# An antibody Fv against a leucine-bearing loop of a methyltransferase

A leucine in a surface loop lay at the centre of the site, surrounded by aromatic and aliphatic side chains of the starting antibody. It belonged to the target, a methyltransferase from Pseudomonadota, possibly represented here by a single domain. All structures and binding effects below were inferred by computation, and none was measured.

Target: MTFFGVKANSVVVDVEEHRGKPDQPQDPLAKLGYVRQDVAIGFAEVGGFKFVGSSEVNANPKDTKDYPGGVWTLPPSYKLGQEDHAKYEAISESDRFILKFQKP

Starting design: VH: EVQLVESGAEVKKPGSSVKVSCKASGGSLFISYVSWVRQAPGQGLEWMGGIAPGFDYTNYAQKFQGRVTITADRSTSTVYMELSGLRSEDTAVYYCARAEEGESLIILELWGRGTLVTVSS VL: QSVLTQPPSASGTPGQRVTISCSGSSSIIASDDFYWYQQLPGTAPKLLIYRNNQRPSGVPDRFSGSKSGTSASLAISGLRSEDEADYYCATFPSSVDRRVFGGGTKLTVL

The predicted pose of the binder on its target:
């Protein structure tokens, strides 16, 4: 698991991940693409970053996180192609958290 | 950019053990899953096991269960693979590999150059 | 025997399209994804295809992958002499939580 798609200056980093269910064990390999928010915070803090805040702007309560094809079943990837496409279009993109970190 | 630097070639006697290291130059070890894959001369790729240090998680191929131990030292960003009870058929190049960037950790994007281990009397 | 079976060899001429198959055991593989690795002579393997049909950055679009049931296929169009290599399919079956490689296919460019 790495900081994806964000290039930050040397002291501030934003991280966006597909939100894993908080009441289930984290798959250490994130095979379905989901990461628990508390796990992501803990990893960054072990790496020397300070957690300073989060955003729920990309939250999506319709994401049930139970797809056999993983998070890539949802738009924009549509891993299953036309299979149940209208269902996944109606769910829209995954439930995501955004975390802000600062290097002390 | 991250590179995986493996320890140097080794010559070992049957029955002994070998410990190969794999060090990441840059990047973070705790947000990774490092696999060990070997290749005997003229043969295919064979997965041995892997470690996710941040989760204290290790898994091994059934064939190597009991002979292989994979460990990590997060302070030096180094993963180790130790294979015991060496036999001549353990002669191979030993690679470490991990994800570099991606949505899951099982993708083997970044590979070490390989460590030749020769088992001979 | 092996969970993934590949033909031991394949060949083609420059400019042609070649396909390498990877047959999976239906008792082990269900909806799991396939990965492809290229190994040029004397070098470490290189990721070519992930999650059945995705190309990492730097892999040309003449390489493509597909999955059908428990089997996968790698296609190489516009074949070039530098494509002469060993090609391995792989999967990470959720049923056993362990990585599996196919036996490899040696591609010769004539």
């Amino acid at each position: 698991m790495t900081f994806f798609g964000v290039k930050a200056n040397s002291v501030v980093v934003d991280v966006e991940e597909h939100r894993g269910k908080p009441d289930q064990p984290q798959d250490p390999l994130a095979k379905l693409g989901y990461v628990r928010q508390d796990v992501a915070i803990g990893f960054a803090e072990v790496g020397g970053f300070k957690f300073v805040g989060s955003s729920e702007v990309n939250a999506n309560p319709k994401d049930t996180k139970d797809y056999p094809g993983g998070v890539w079943t949802l738009p924009p990837s549509y891993k299953l192609g036309q299979e149940d496409h209208a269902k996944y279009e109606a769910i829209s993109e995954s439930d995501r958290f955004i975390l802000k970190f600062q290097k002390p | 950019e991250v590179q995986l630097v493996e320890s140097g070639a080794e010559v070992k006697k049957p029955g002994s053990s070998v410990k190969v290291s794999c060090k990441a130059s840059g990047g973070s070890l705790f947000i990774s899953y490092v696999s060990w894959v070997r290749q005997a001369p003229g043969q295919g790729l064979e997965w041995m096991g892997g470690i996710a240090p941040g989760f204290d998680y290790t898994n091994y191929a059934q064939k190597f269960q009991g002979r292989v131990t994979i460990t990590a030292d997060r302070s030096t960003s180094t993963v180790y693979m130790e294979l015991s009870g060496l036999r001549s058929e353990d002669t191979a190049v030993y690679y470490c590999a991990r994800a570099e960037e991606g949505e899951s950790l099982i993708i083997l994007e970044l590979w070490g150059r390989g460590t030749l281990v020769t088992v001979s009397s | 025997q092996s969970v993934l079976t590949q033909p031991p060899s394949a060949s083609g001429t420059p400019g042609q399209r070649v396909t390498i198959s990877c047959s999976g055991s239906s008792s082990i593989i269900a909806s799991d994804d396939f990965y492809w690795y290229q190994q040029l002579p004397g070098t470490a393997p290189k990721l070519l295809i992930y999650r059945n049909n995705q190309r990492p950055s730097g892999v040309p679009d003449r390489f493509s992958g597909s999955k059908s049931g428990t089997s996968a296929s790698l296609a190489i169009s516009g074949l070039r002499s530098e494509d002469e290599a060993d090609y391995y399919c792989a999967t990470f079956p959720s049923s056993v939580d362990r990585r599996v490689f196919g036996g490899g296919t040696k591609l010769t460019v004539l």

Binder residues carry the label HC (heavy chain) or LC (light chain), and unlabelled residues belong to the target. Numbering is sequential along each chain and follows no antibody scheme.

In the starting model, Leu29 rested against HC Tyr33, HC Tyr57, HC Leu105, HC Ile106 and LC Phe92. CDR-H1 and CDR-H2 covered the helical Phe43, while HC Glu103 and LC Arg51 met Trp72. Salt bridges joined LC Asp97 to Lys31 and LC Asp33 to Lys79.

## CDR-L1 and the heavy-chain loops

Round 1 changed HC isoleucine 31 to threonine, HC alanine 52 to valine and LC serine 31 to tyrosine. Predicted affinity went up, and the variant became the current lead. Where the serine had only grazed Pro68, the tyrosine lay against Pro68, Gly69 and Leu80, with a backbone hydrogen bond to Lys79. The heavy-chain substitutions altered little locally, although HC Leu105 lost its backbone bond to Leu29. The ring's broader coverage plausibly helped, but it was not tested alone.

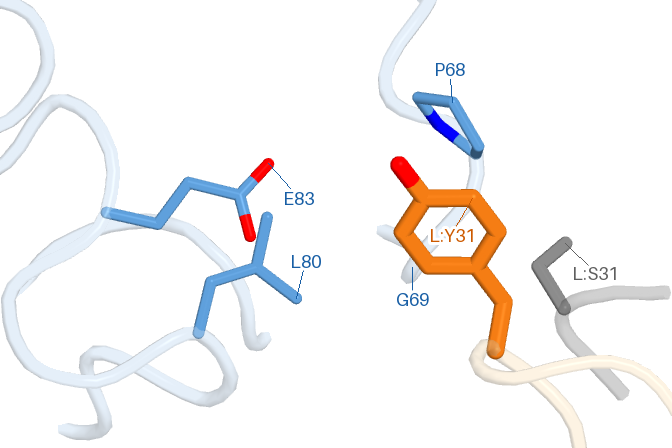
LC serine 31 to tyrosine, with the old side chain in gray, the new one in orange and target Pro68, Gly69, Leu80 and Glu83 in blue. Here and below, any dashes link polar atoms that lie close in one sampled model; the discussion ignores those that don't recur across predictions.

Round 2 changed HC glutamate 100 to glutamine, HC glutamate 101 to aspartate and HC leucine 105 to isoleucine. The substitutions compromised modelled affinity and were dropped. The shorter aspartate only brushed Lys7, against which the glutamate had rested, so lost reach may have mattered. The isoleucine kept Leu29, and HC position 100 stayed clear of the target.

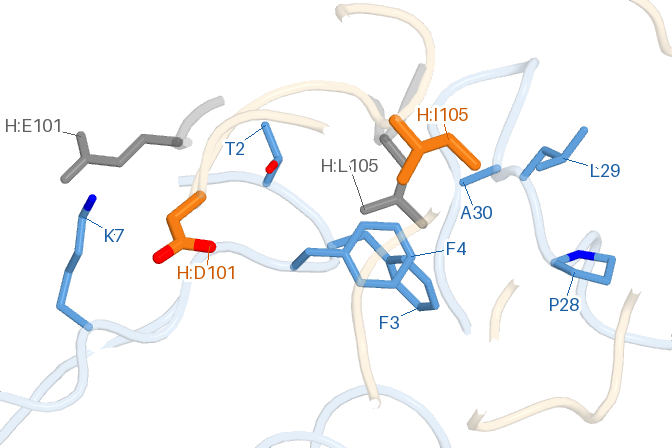
HC leucine 105 to isoleucine and HC glutamate 101 to aspartate, near Phe3, Lys7 and Leu29.

Round 3 changed HC serine 32 to threonine, HC alanine 99 to leucine and LC tyrosine 31 to phenylalanine. The set was expected to weaken binding greatly and was discarded. No reliable binding arrangement emerged. Neither original heavy-chain residue had steadily touched the target, so added bulk there may have disturbed the antibody's own loops.

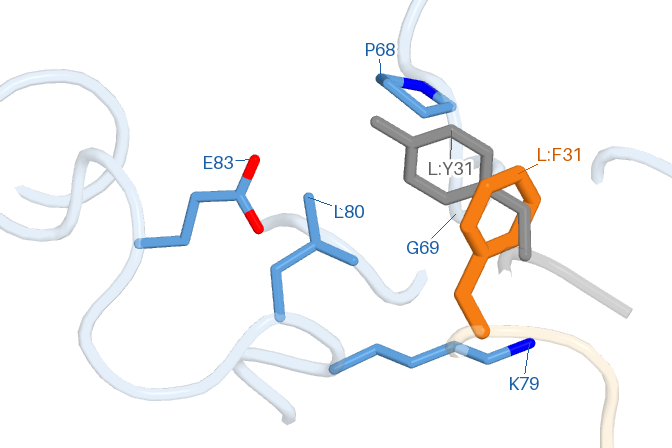
LC tyrosine 31 to phenylalanine, beside Pro68, Lys79 and Leu80.

Round 4 changed HC glycine 54 to leucine, HC glycine 102 to aspartate and LC tyrosine 31 to tryptophan. Predicted affinity fell sharply, and the current lead stood. The variant could not be placed with confidence. Every substitution added bulk and two removed flexible glycines, making crowding or backbone strain possible causes.

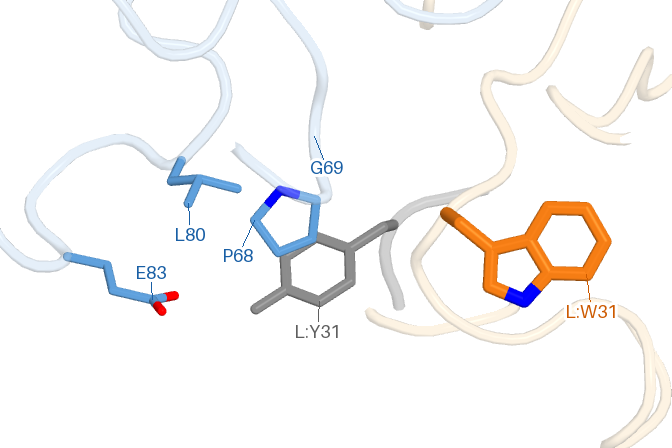
LC tyrosine 31 to tryptophan, laid onto the earlier pose near Pro68, Leu80 and Glu83.

Round 5 changed HC threonine 31 to isoleucine, HC leucine 105 to methionine and LC tyrosine 31 to serine. The combination reduced computed affinity and was set aside. Both new heavy-chain residues reached Phe4, but the serine gave up Pro68, Gly69, Leu80 and the bond to Lys79. The extra hydrophobic contact apparently did not make up for the missing ring.

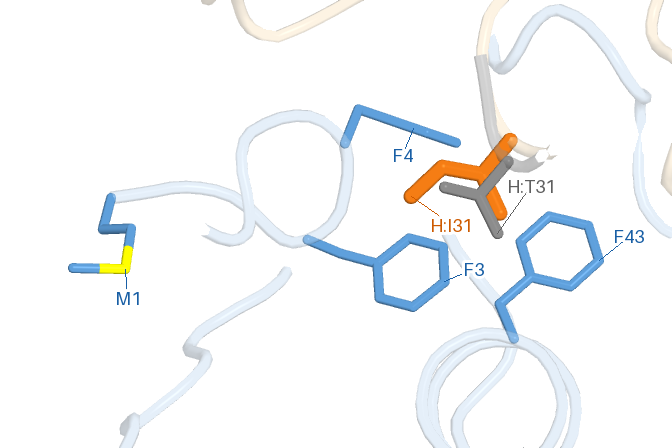
HC threonine 31 to isoleucine, with Phe3, Phe4 and Phe43.

## The Phe43 helix and the Leu29 loop

Round 6 changed HC phenylalanine 55 to tryptophan, LC phenylalanine 92 to leucine and LC aspartate 97 to arginine. Binding was expected to weaken markedly, so none was kept. The modelled complex was too uncertain to interpret. However, arginine put a positive charge where the aspartate had paired with Lys31, and the other substitutions reshaped surfaces that had met Phe43 and Leu29.

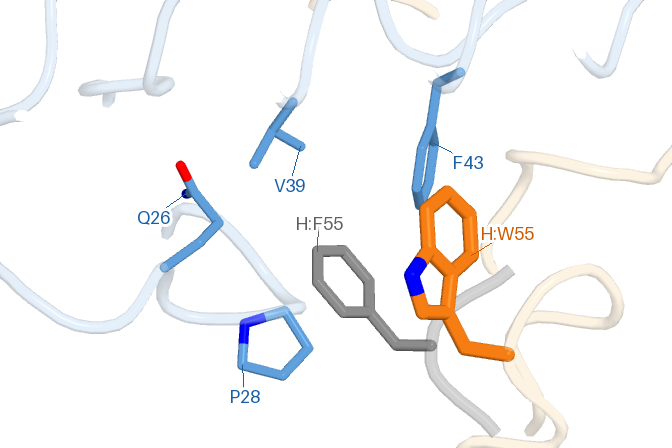
HC phenylalanine 55 to tryptophan, overlaid on the earlier pose with Gln26, Pro28, Val39 and Phe43.

Round 7 changed HC glycine 54 to alanine, HC isoleucine 106 to leucine and LC asparagine 52 to aspartate. Predicted affinity rose, and all three entered the current lead. The alanine's methyl group settled against Phe43, which the glycine had hardly reached. HC Leu106 retained Leu29, LC Asp52 made no lasting contact, and LC Ser94 now met Lys31. Filling a small hydrophobic gap beside Phe43 was one plausible contribution.

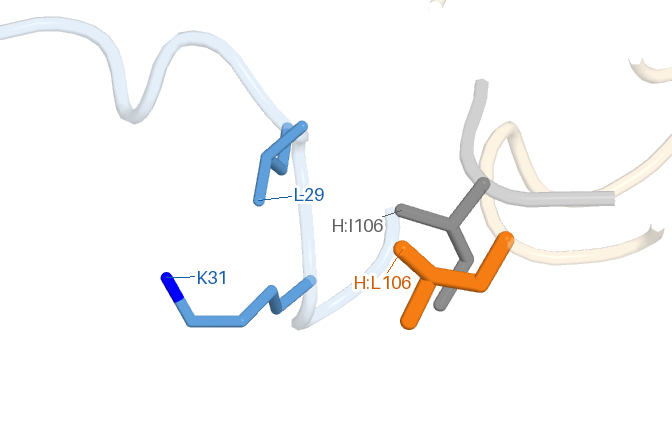
HC isoleucine 106 to leucine, beside Leu29 and Lys31.

Round 8 changed HC tyrosine 33 to isoleucine, LC phenylalanine 92 to proline and LC aspartate 97 to glutamate. These substitutions severely compromised modelled affinity and were rejected. No dependable pose was found. The charge facing Lys31 was preserved, but aromatic rings around Leu29 were removed, which may have opened its enclosure.

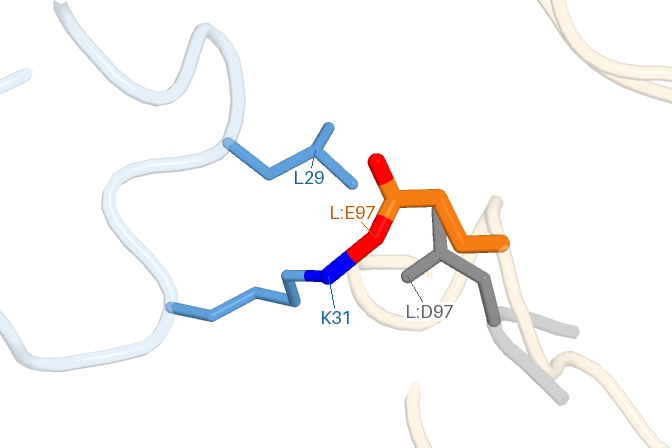
LC aspartate 97 to glutamate, with Leu29 and Lys31.

Round 9 changed HC glycine 26 to glutamate, HC leucine 106 to isoleucine and LC tyrosine 31 to serine. They were expected to weaken binding and were not carried forward. The serine kept the backbone bond to Lys79 but lost the tyrosine's contacts with Pro68 and Leu80 and its hydrogen bond to Glu83. HC Ile106 still met Leu29, and HC Glu26 stayed off the target. This again suggested value in the ring, although HC Phe30 also left Phe43.

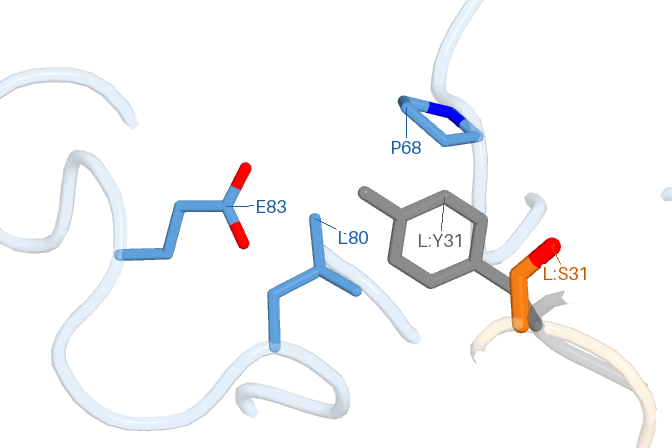
LC tyrosine 31 to serine, near Pro68, Leu80 and Glu83.

Round 10 changed HC phenylalanine 30 to valine, HC alanine 54 to lysine and HC tyrosine 57 to phenylalanine. Predicted affinity dropped steeply, leaving the current lead in place. With no trustworthy pose, the cause remained open. A long, charged lysine may have suited Phe43 poorly, and valine offered less surface to Phe43 and Val46.

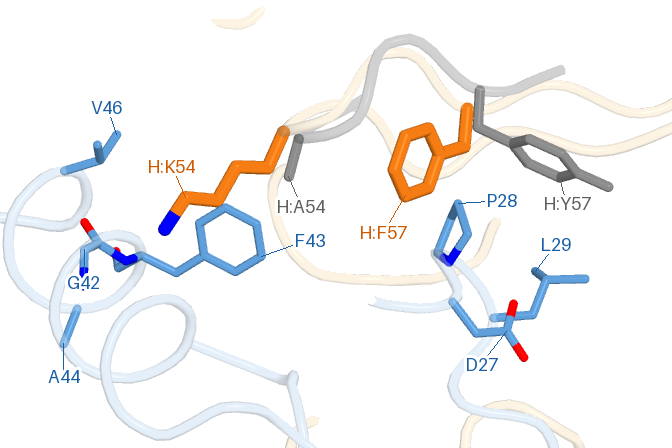
HC tyrosine 57 to phenylalanine and HC alanine 54 to lysine, laid onto the earlier pose near Pro28, Leu29 and Phe43.

## CDR-H3, Trp72 and the target's N-terminus

Round 11 repeated HC glutamate 100 to glutamine, HC glutamate 101 to aspartate and HC leucine 105 to isoleucine on the newer lead. The set left computed affinity about the same and was not adopted. Contacts with Lys7 and Phe3 were lost, perhaps offset by HC Ser104 reaching Trp72. The contrast with round 2 suggested that the effect depended on the surrounding sequence.

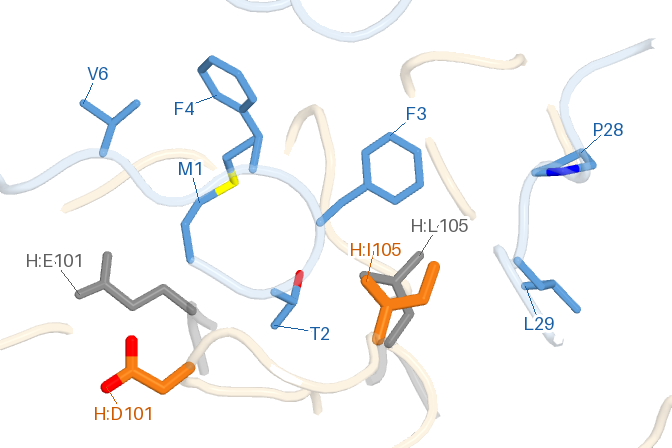
HC leucine 105 to isoleucine and HC glutamate 101 to aspartate, with Met1, Phe3 and Leu29.

Round 12 changed HC glycine 102 to isoleucine, HC leucine 105 to isoleucine and LC tyrosine 31 to phenylalanine. Together they were expected to improve binding, and the variant became the current lead. The antibody shifted on the target: HC position 105 moved from Phe3 and Leu29 to Trp72, HC Glu103 gained a backbone hydrogen bond to Trp72, and HC Thr31 reached Val46. LC Phe31 retained Lys79 and Leu80 but lost Pro68 and, lacking a hydroxyl, the bond to Glu83. HC Ile102 made no stable contact, so any contribution probably came through loop shape.

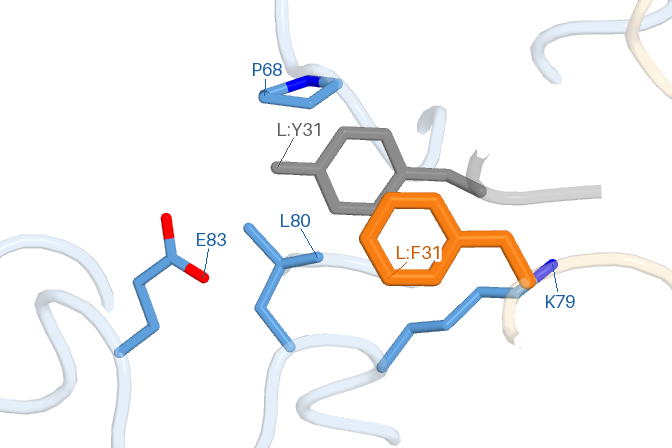
LC tyrosine 31 to phenylalanine, with Pro68, Lys79, Leu80 and Glu83.

Round 13 changed HC serine 32 to valine, HC isoleucine 105 to threonine and LC phenylalanine 92 to isoleucine. Predicted affinity went down, and the variant was dropped. The valine gained Phe4, but the smaller, polar threonine only skimmed Trp72. LC Ile92 lost Leu29 and Lys31, and the backbone bonds from LC Ser94 and LC Val96 to Lys31 disappeared. These losses likely outweighed the gain.

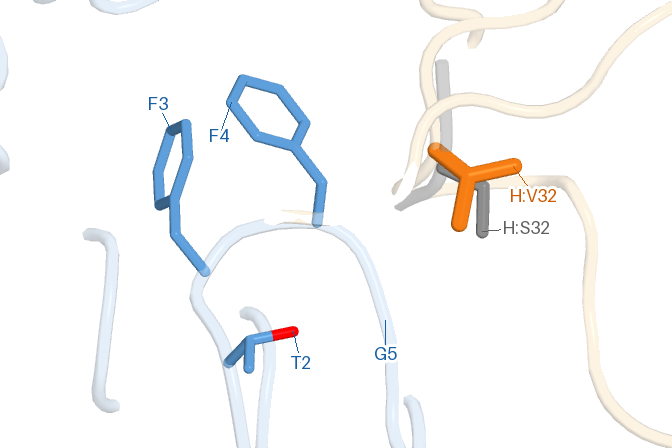
HC serine 32 to valine, near Thr2, Phe3, Phe4 and Gly5.

Round 14 changed HC alanine 54 to lysine, HC leucine 106 to isoleucine and LC aspartate 97 to glutamine. The substitutions greatly reduced modelled affinity and were discarded. The binding geometry was unresolved, but neutral glutamine could not preserve the salt bridge to Lys31, and lysine again replaced the methyl group facing Phe43.

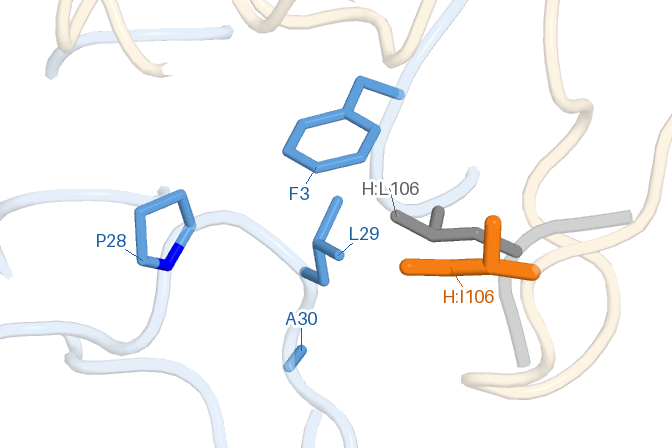
HC leucine 106 to isoleucine, overlaid on the earlier pose with Phe3, Pro28 and Leu29.

Round 15 changed HC tyrosine 33 to methionine, HC glutamate 101 to glycine and LC phenylalanine 31 to glutamine. They were expected to weaken binding substantially, and the current lead stayed. The methionine kept Leu29, while the glutamine exchanged Leu80 for Pro68. The glycine lost the glutamate's packing against Phe4 and its hydrogen bond to that residue's backbone. The pose moved and HC Ser104 lost its bond to His18, consistent with a less firmly anchored CDR-H3.

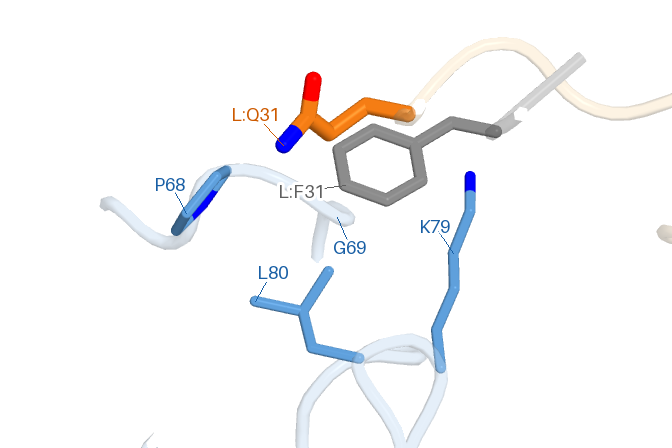
LC phenylalanine 31 to glutamine, beside Pro68, Lys79 and Leu80.

## CDR-H2 and the edges of the site

Round 16 changed HC valine 52 to leucine, HC tyrosine 57 to histidine and HC glutamate 101 to serine. Predicted affinity fell far below that of the current lead, which was retained. No convincing complex was obtained. Histidine offered Pro28 and Leu29 a smaller, more polar ring, and serine may have been too short to reach Phe4.

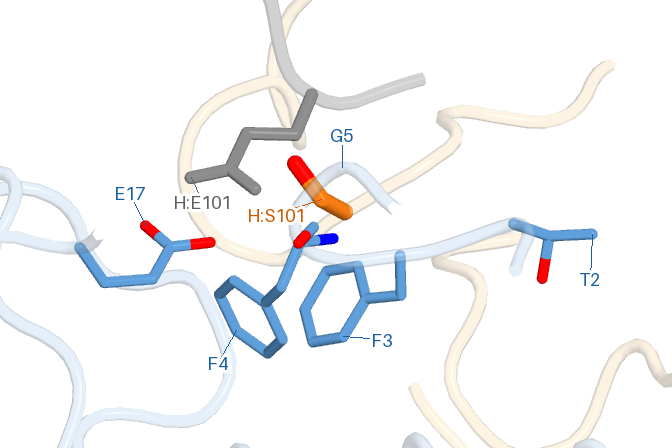
HC glutamate 101 to serine, laid onto the earlier pose near Phe4 and Glu17.

Round 17 changed HC valine 52 to isoleucine, LC phenylalanine 31 to tryptophan and LC arginine 51 to phenylalanine. The combination compromised computed affinity and was not kept. The isoleucine engaged Pro28 and Phe43, and the tryptophan covered Pro68, Lys79 and Leu80. However, LC position 51 lost Trp72, and LC Phe92 came away from Leu29 and Lys31. Gains at the edges may have come at the centre's expense.

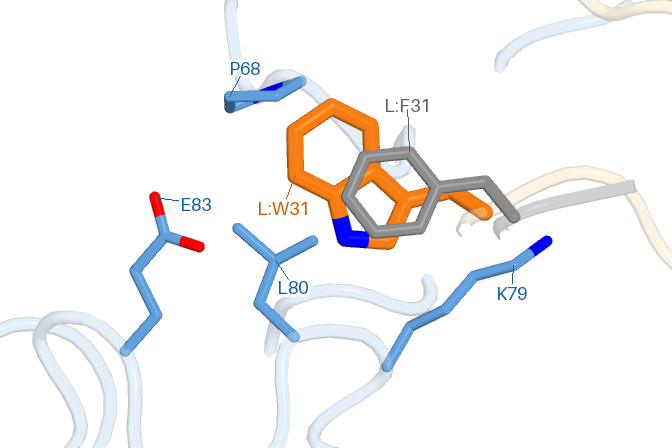
LC phenylalanine 31 to tryptophan, with Pro68, Lys79, Leu80 and Glu83.

## The whole interface

The best design came from round 12 and was predicted to bind far better than the start. It carried HC Thr31, HC Val52, HC Ala54, HC Ile102, HC Ile105, HC Leu106, LC Phe31 and LC Asp52, and its interface was modelled with confidence.

Final design: VH: EVQLVESGAEVKKPGSSVKVSCKASGGSLFTSYVSWVRQAPGQGLEWMGGIVPAFDYTNYAQKFQGRVTITADRSTSTVYMELSGLRSEDTAVYYCARAEEIESILILELWGRGTLVTVSS VL: QSVLTQPPSASGTPGQRVTISCSGSSSIIAFDDFYWYQQLPGTAPKLLIYRDNQRPSGVPDRFSGSKSGTSASLAISGLRSEDEADYYCATFPSSVDRRVFGGGTKLTVL

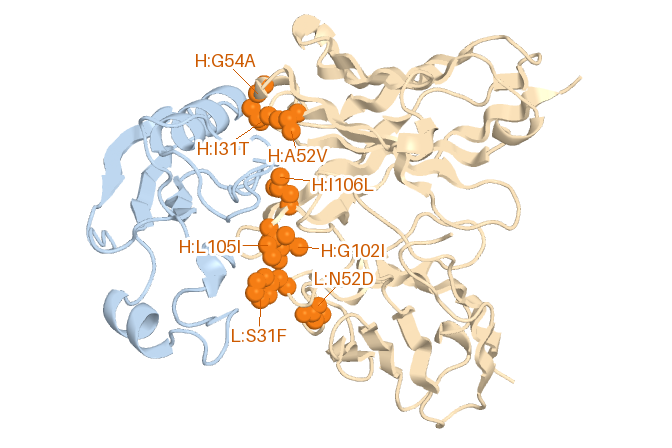
The final complex, with the target in pale blue, the binder in pale orange and side chains that differ from the start as orange spheres.

Because substitutions came in groups, preferences at single positions remained inferences. The predictions favored a hydrophobic enclosure for Leu29, built from aromatic HC Tyr33, HC Tyr57 and LC Phe92 with aliphatic HC Leu106. They also favored retaining LC Asp97 opposite Lys31, while the matching salt bridge from LC Asp33 to Lys79 was never varied. At Phe43, the preferred surface combined a small HC Ala54 with HC Thr31 and aromatic HC Phe55. Farther out, the favored designs placed phenylalanine or tyrosine at LC position 31 against Leu80, and the best set HC Ile105 and LC Arg51 against Trp72, with HC Glu101 reaching the Phe4 backbone.

The predictions disfavored combinations that stripped rings from around Leu29, removed the negative charge facing Lys31, put a long side chain at HC position 54, or placed serine, glutamine or tryptophan at LC position 31.